The starting design was an antibody Fv set against a restriction endonuclease domain-containing protein from Cyanophyceae, possibly a single domain of it. Everything said here about structures and binding was computed rather than measured.

Target: MPSLETSLPPDWVFIETWVDATSRIPYVLMVVADQKGNYKIYDPKENYKSILESNRYEDVEEFLLEDEYDLVGKRFSDQVLTPPQLAA

Starting design: VH: QVQLQESGPGLVKPSETLSLTCTVSGYKNVSGFEINWIRQPFGKGLEWMGYIDYKGETYFNPSLKNRVTISRDTSKNQFSLKLSSVTAADTAVYYCARLRGLTQLAYWGQGTTVTVSS VL: DIQMTQSPSSLSASVGDRVTITCRASQDISDKLNWYQQKPGKAPKLLIYYADELHSGVPSRFSGSGSGTDYTFTISSLQPEDIATYFCQQSYSNPWTFGGGTKLEIK

Structure prediction before any mutation:
Amino acid sequence: MPSLETSLPPDWVFIETWVDATSRIPYVLMVVADQKGNYKIYDPKENYKSILESNRYEDVEEFLLEDEYDLVGKRFSDQVLTPPQLAA
Amino acid sequence: QVQLQESGPGLVKPSETLSLTCTVSGYKNVSGFEINWIRQPFGKGLEWMGYIDYKGETYFNPSLKNRVTISRDTSKNQFSLKLSSVTAADTAVYYCARLRGLTQLAYWGQGTTVTVSS
Amino acid sequence: DIQMTQSPSSLSASVGDRVTITCRASQDISDKLNWYQQKPGKAPKLLIYYADELHSGVPSRFSGSGSGTDYTFTISSLQPEDIATYFCQQSYSNPWTFGGGTKLEIK
Repeated sequence: MPSLETSLPPDWVFIETWVDATSRIPYVLMVVADQKGNYKIYDPKENYKSILESNRYEDVEEFLLEDEYDLVGKRFSDQVLTPPQLAA
Repeated sequence: QVQLQESGPGLVKPSETLSLTCTVSGYKNVSGFEINWIRQPFGKGLEWMGYIDYKGETYFNPSLKNRVTISRDTSKNQFSLKLSSVTAADTAVYYCARLRGLTQLAYWGQGTTVTVSS
Repeated sequence: DIQMTQSPSSLSASVGDRVTITCRASQDISDKLNWYQQKPGKAPKLLIYYADELHSGVPSRFSGSGSGTDYTFTISSLQPEDIATYFCQQSYSNPWTFGGGTKLEIK
């Protein structure tokens, strides 16, 4: 069983919204990048429990695309901090 | 296409250790995959045995926890199950299944039959 | 352990019939209930998750409903290819547990 804990990093750099629209009610996941170069996929419906962590954005993107999620809207970045250069 | 395939000996003697491998193909970095092991005695229901999460931490069905080991070698795209001290009651089809999200056993291997017999 | 009581254990119906299978959990599982189809010699195939969400590529004649302890799986118009055994499964707590299955046959 996956753990039922909520854990969001306090020092995020950007956030993305990914949606699975193949279900009758679209399912939303959240990608968060932190200042240490880690990327996590969170499930808001499950109290932001973590689905995946990687230090490579490409791993996160490939994982979500394989599970039929699409990026929705723009990446939201913290304008006070300069985000690290990330793969598109 | 991502595929899971179980492999291992089909016949195991009582009291010995059953050892199975789940090999993932069609995906580059399997370290994010959470792999579950499920077994099914012939003509009977399904029993969840345990899983390994993306951090490499393992969780086991309490009825089996003293006998089950689950591990991985992500450099070889492989996940492993060991079940010690087997008896005839452990004769079953064994499946590996990849978790989608937190709750969905959406991707299954074809299964492998293990018979425990003298 | 959460006990999953599935009924009926077997069912015979005609093509075009509406088929209903029920699953009862021994405690509230908060909609963390999956339904699977298994054909002879094959692995289970996920049809429905979170009680009522259709997995990608699953035909719309399949549906799920229910909450708390009582859940229902429905095939709105039975097709010949729907011959299989159907299982429910809770994903609420360790260990994950399955119902005993319903063997569905065509008359």

Numbering runs sequentially along each chain; H: and L: mark the antibody's heavy and light chains, and unprefixed residues belong to the target.

The heavy chain lay against an acidic helix, with H:Tyr27 on Glu62 and Glu66, H:Asn29 hydrogen-bonded to Asp59, and H:Arg98 paired with Asp67. In CDR-H3, H:Arg100 formed a salt bridge with Asp20, and H:Leu102 nestled beside Ile51. The light chain paired L:Lys32 with Glu46 and rested L:Tyr50 on Tyr27 and Lys45. Each mutant was compared with the baseline, the best design up to that point.

The first mutation, L:L54Y, replaced a CDR-L2 leucine that only grazed Thr22 and Ser23. It was predicted to strengthen the interaction and became the baseline. The tyrosine lay against Arg24, the backbones of L:Pro59 and L:Ser60 hydrogen-bonded to that arginine, and L:Glu53 gained a salt bridge with Lys45. The broad ring probably helped seat this target loop against the light chain.

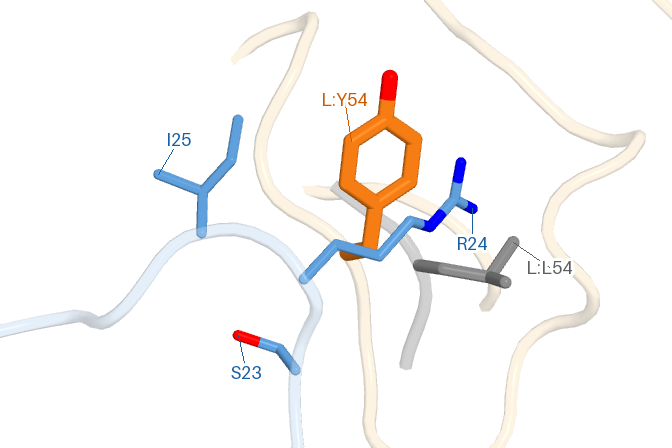
L:L54Y beside Ser23, Arg24 and Ile25, with the old side chain gray, the new one orange and target residues blue. These views use one predicted model apiece and draw its polar contacts as dashes; a bond that most other predictions lack is treated as absent in the text.

L:Y54R exchanged that ring on Arg24 for an arginine. In silico, affinity fell sharply, and the tyrosine stayed. The mutant could not be placed reliably on the target, so its contacts were unknown, but repulsion between neighboring arginines was a plausible cause.

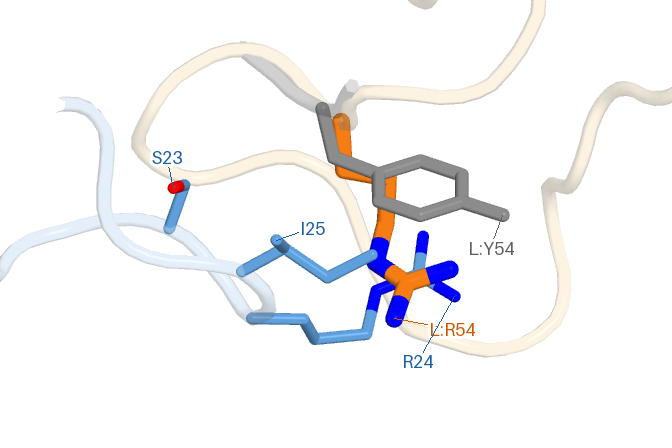
L:Y54R laid onto the earlier design's pose, near Ser23, Arg24 and Ile25.

L:E53Y altered the adjacent glutamate, which touched Ile25 and Tyr27 and paired with Lys45. Applied to the baseline, it favored predicted binding and was carried forward. The salt bridge was gone, but the tyrosine packed against the same residues. This largely nonpolar patch, including the lysine's hydrocarbon stem, apparently suited a ring better than a carboxylate.

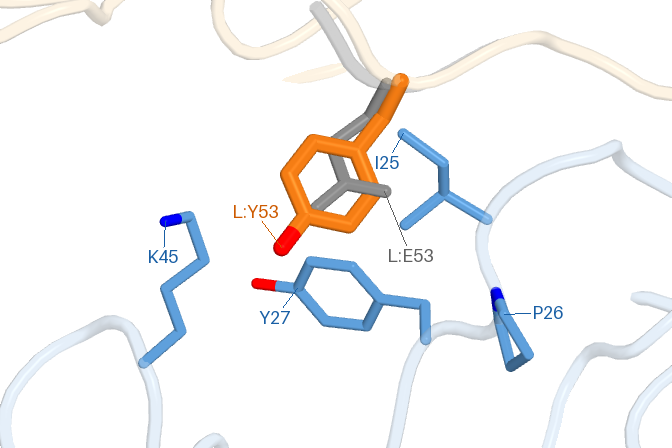
L:E53Y with Ile25, Pro26, Tyr27 and Lys45.

H:G101R put a long side chain on a CDR-H3 glycine that brushed Ile51 and Asp67. For this mutant, computed binding was much lower, and the glycine remained. The arginine reached Tyr27 and hydrogen-bonded to Tyr69, but H:Phe33 lost Phe63 and H:Leu102 lost Asp43. Its bulk may have disturbed the fit of the surrounding loops.

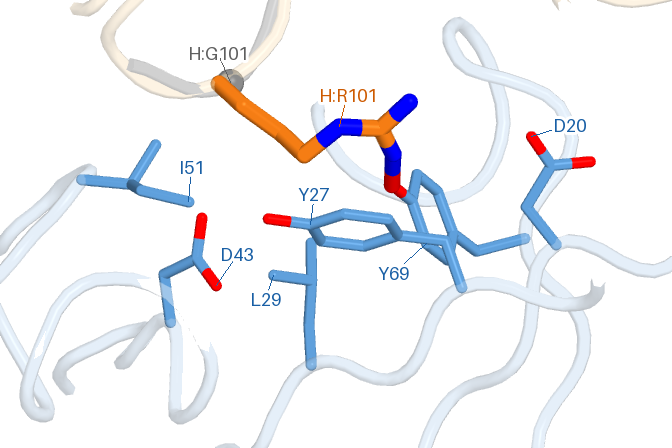
H:G101R among Asp20, Tyr27, Asp43, Ile51 and Tyr69.

H:F33I changed a CDR-H1 phenylalanine that rested on Phe63. Predicted affinity afterward stood below the baseline's, and the mutation was dropped. Isoleucine made no lasting target contact, H:Tyr27 lost its hydrogen bond to the Phe63 backbone, and H:Tyr54 shifted from Ser50 and Ile51 toward Glu53. The shorter, branched side chain probably could not stand in for the ring.

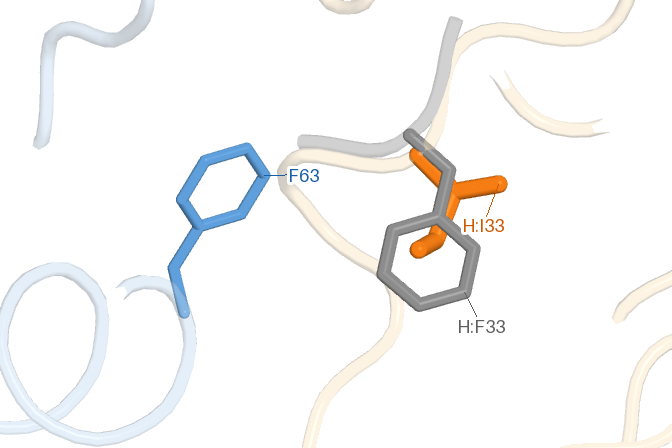
H:F33I beside Phe63.

H:G32V enlarged the preceding glycine, which scarcely reached Leu52 and Phe63. For this variant, modelled binding improved, making it the new baseline. Valine packed against Leu52, Asp59 and Phe63, seemingly filling a mostly hydrophobic gap. H:Tyr27 and H:Tyr54 gained hydrogen bonds to the target backbone, while H:Tyr54 let go of Ser50 and Ile51, and H:Tyr107 lost its bond to Asp67.

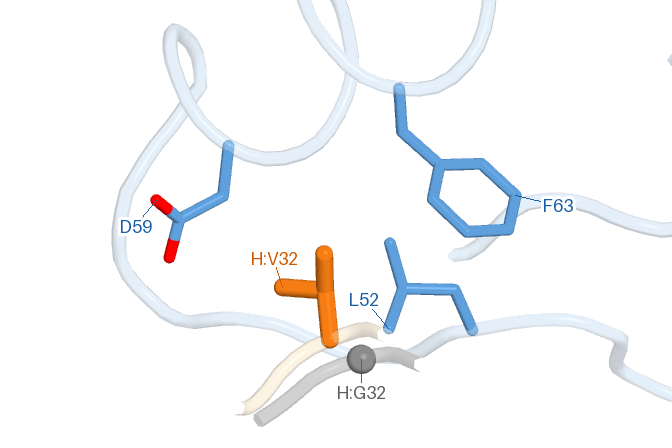
H:G32V with Leu52, Asp59 and Phe63.

L:H55Q replaced a CDR-L2 histidine in marginal contact with Ser23. It left the predicted interaction essentially alone and was not kept. Glutamine was just as remote, and H:Tyr107 regained its hydrogen bond to Asp67 as L:Ser56 lost one to Glu68.

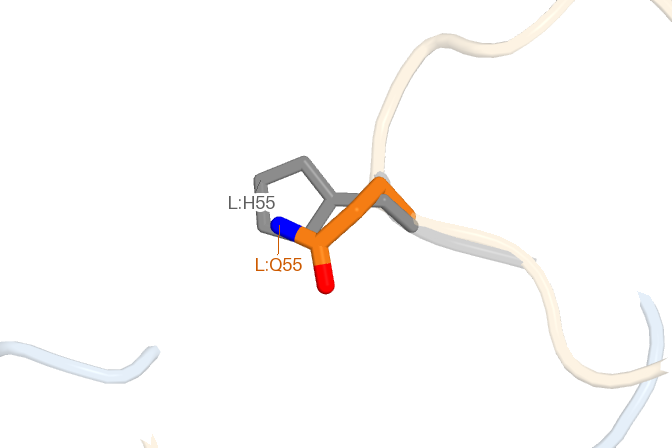
L:H55Q, with no target residue close enough to be drawn.

H:R100K changed the arginine that paired with Asp20, hydrogen-bonded to the Asp67 backbone, and packed against Asp67 and Tyr69. In silico, affinity hardly moved, and arginine was retained. Lysine gave up Tyr69 but preserved the rest, suggesting that a long, positively charged side chain was what counted.

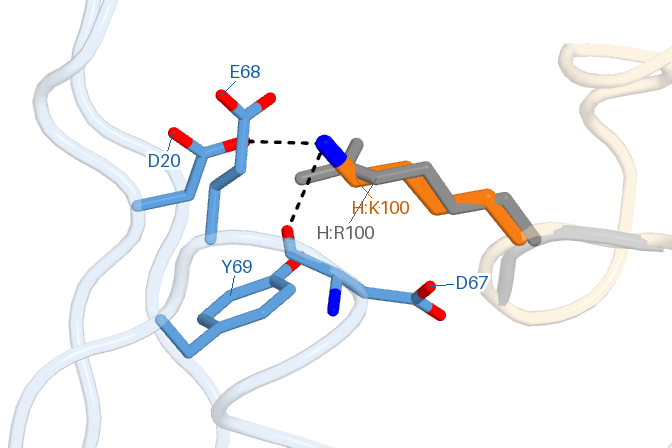
H:R100K with Asp20, Asp67, Glu68 and Tyr69.

H:Y54W enlarged a CDR-H2 tyrosine that lay on Leu52 and Glu53 and bonded to the Glu53 backbone. The mutation was roughly neutral for predicted binding, so the baseline stood. Tryptophan covered the same residues and bonded to the Ile51 backbone instead, apparently an even trade along this strand.

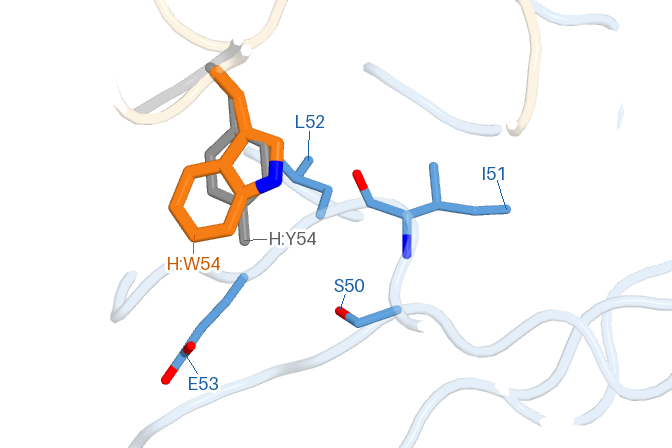
H:Y54W along Ser50, Ile51, Leu52 and Glu53.

H:Y107R placed a charge on a CDR-H3 position that now only skirted Glu66 and Asp67. Computed binding was steady, and the mutant was set aside. Arginine formed a salt bridge with Glu66, while H:Phe33 lost contact with Phe63. The gain and loss may have cancelled, or the ion pair may have been worth little in competition with water.

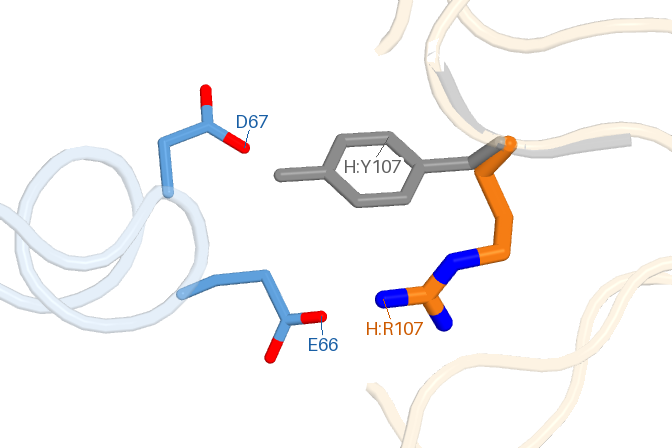
H:Y107R near Glu66 and Asp67.

H:L102I reshaped the leucine lodged against Asp43, Glu46, Lys49 and Ile51. Predicted affinity stood about level with the baseline's, and leucine stayed. Isoleucine kept all but Asp43, so this site seemed to accept either aliphatic shape.

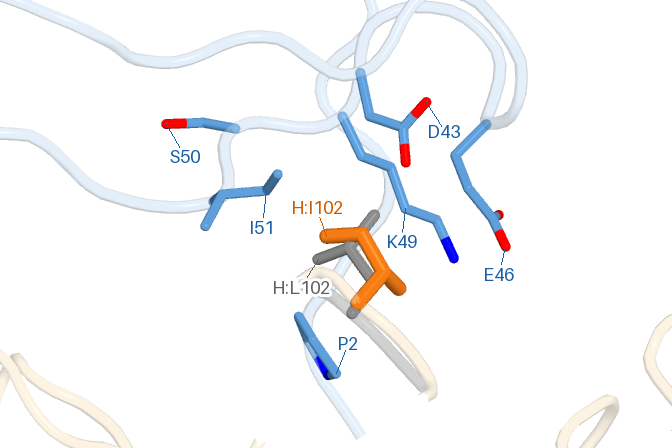
H:L102I among Asp43, Glu46, Lys49 and Ile51.

H:R100H returned to the arginine spanning Asp20, Asp67 and Tyr69. For this variant, modelled binding deteriorated greatly, and it was discarded. Histidine touched Phe63 and hydrogen-bonded to Asp67, but the Asp20 salt bridge vanished. CDR-H1 also rearranged its contacts, with H:Phe33 leaving Phe63 and H:Lys28 meeting Glu62. Shorter and mostly uncharged, histidine probably lacked the reach and charge that arginine and lysine shared.

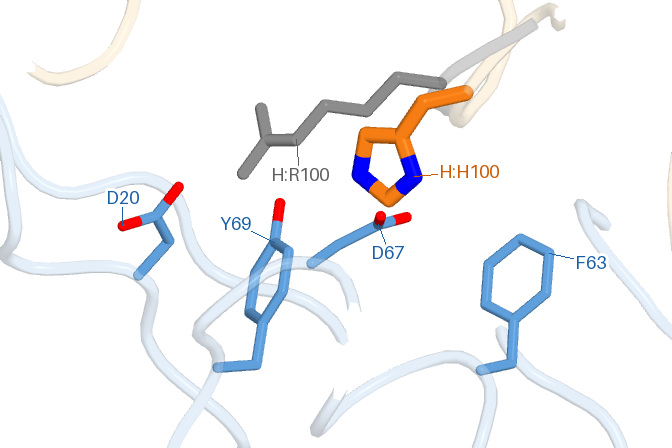
H:R100H with Asp20, Phe63, Asp67 and Tyr69.

L:D52N removed the charge from a CDR-L2 aspartate at the fringe of Ile25. The predicted interaction was much the same, and the mutation was not adopted. Asparagine stayed equally peripheral. Elsewhere, H:Lys28 drew near the like-charged Arg56 at no evident cost.

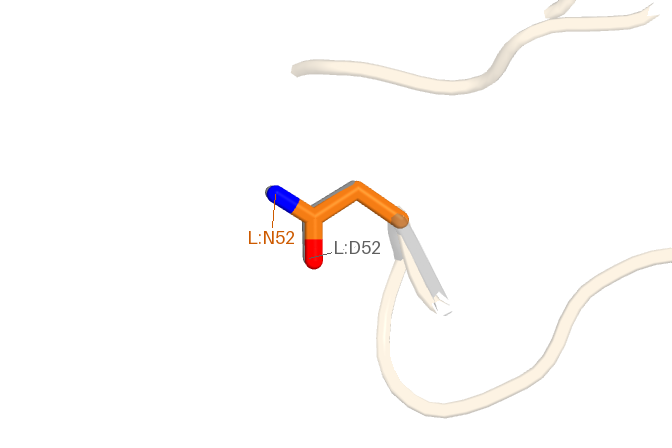
L:D52N, with no target residue near enough to be shown.

H:Y27F took the hydroxyl from the CDR-H1 tyrosine that lay on Glu62 and Glu66 and bonded to the backbones of Glu62 and Phe63. In silico, affinity was little altered, and tyrosine was kept. Phenylalanine lost the hydrogen bonds but packed against Glu62, Phe63 and Glu66, implying that the ring could suffice.

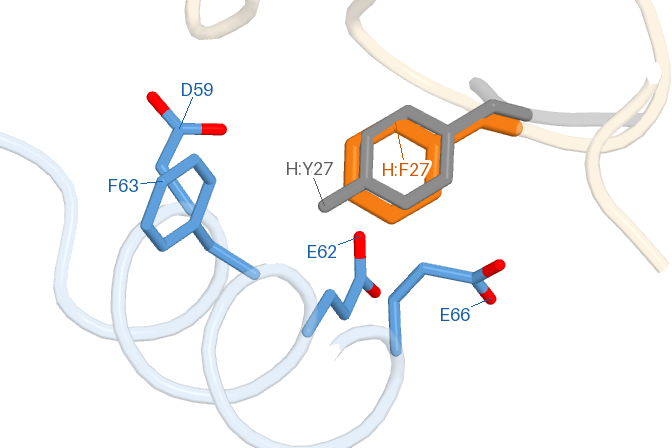
H:Y27F against Asp59, Glu62, Phe63 and Glu66.

H:Y54H put a smaller ring in place of the tyrosine on Leu52 and Glu53. Applied to the baseline, it was about neutral for predicted binding and was not carried forward. Histidine retained the Leu52 contact and the Glu53 backbone bond, and H:Lys55 gained a salt bridge with Glu53. Ring size seemed to matter little here.

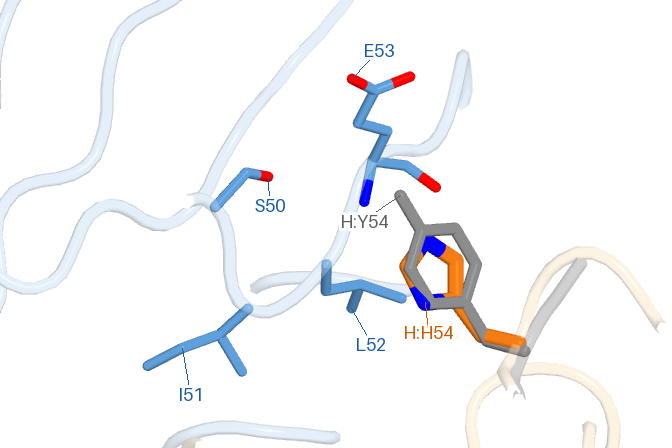
H:Y54H along Ser50, Ile51, Leu52 and Glu53.

The best design overall was L:L54Y + L:E53Y + H:G32V. It had a confidently modelled interface and was predicted to bind far better than the starting design.

Final design: VH: QVQLQESGPGLVKPSETLSLTCTVSGYKNVSVFEINWIRQPFGKGLEWMGYIDYKGETYFNPSLKNRVTISRDTSKNQFSLKLSSVTAADTAVYYCARLRGLTQLAYWGQGTTVTVSS VL: DIQMTQSPSSLSASVGDRVTITCRASQDISDKLNWYQQKPGKAPKLLIYYADYYHSGVPSRFSGSGSGTDYTFTISSLQPEDIATYFCQQSYSNPWTFGGGTKLEIK

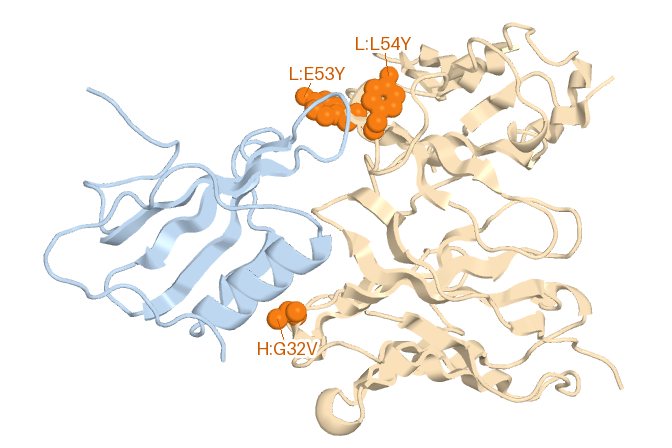
The whole final complex, with the target pale blue, the binder pale orange and side chains that differ from the start as orange spheres.

Against this target, the predictions favored added packing beside an existing set of charge pairs. The stretch from Arg24 to Tyr27 suited tyrosines at L:53 and L:54, while the patch around Leu52 and Phe63 suited a compact hydrophobe at H:32 and a ring at H:33. Asp20 called for a long cation, arginine or lysine, at H:100. H:27 and H:54 accepted each aromatic ring tried, and H:102 took leucine or isoleucine. H:Arg98, L:Lys32 and L:Tyr50 also carried contacts but were never varied, and mutations at the marginal L:52, L:55 and H:107 brought no predicted gain. The choices to avoid were a positive charge at L:54 facing Arg24, a bulky arginine in place of H:Gly101, losing the ring at H:33, and a residue at H:100 unable to pair with Asp20.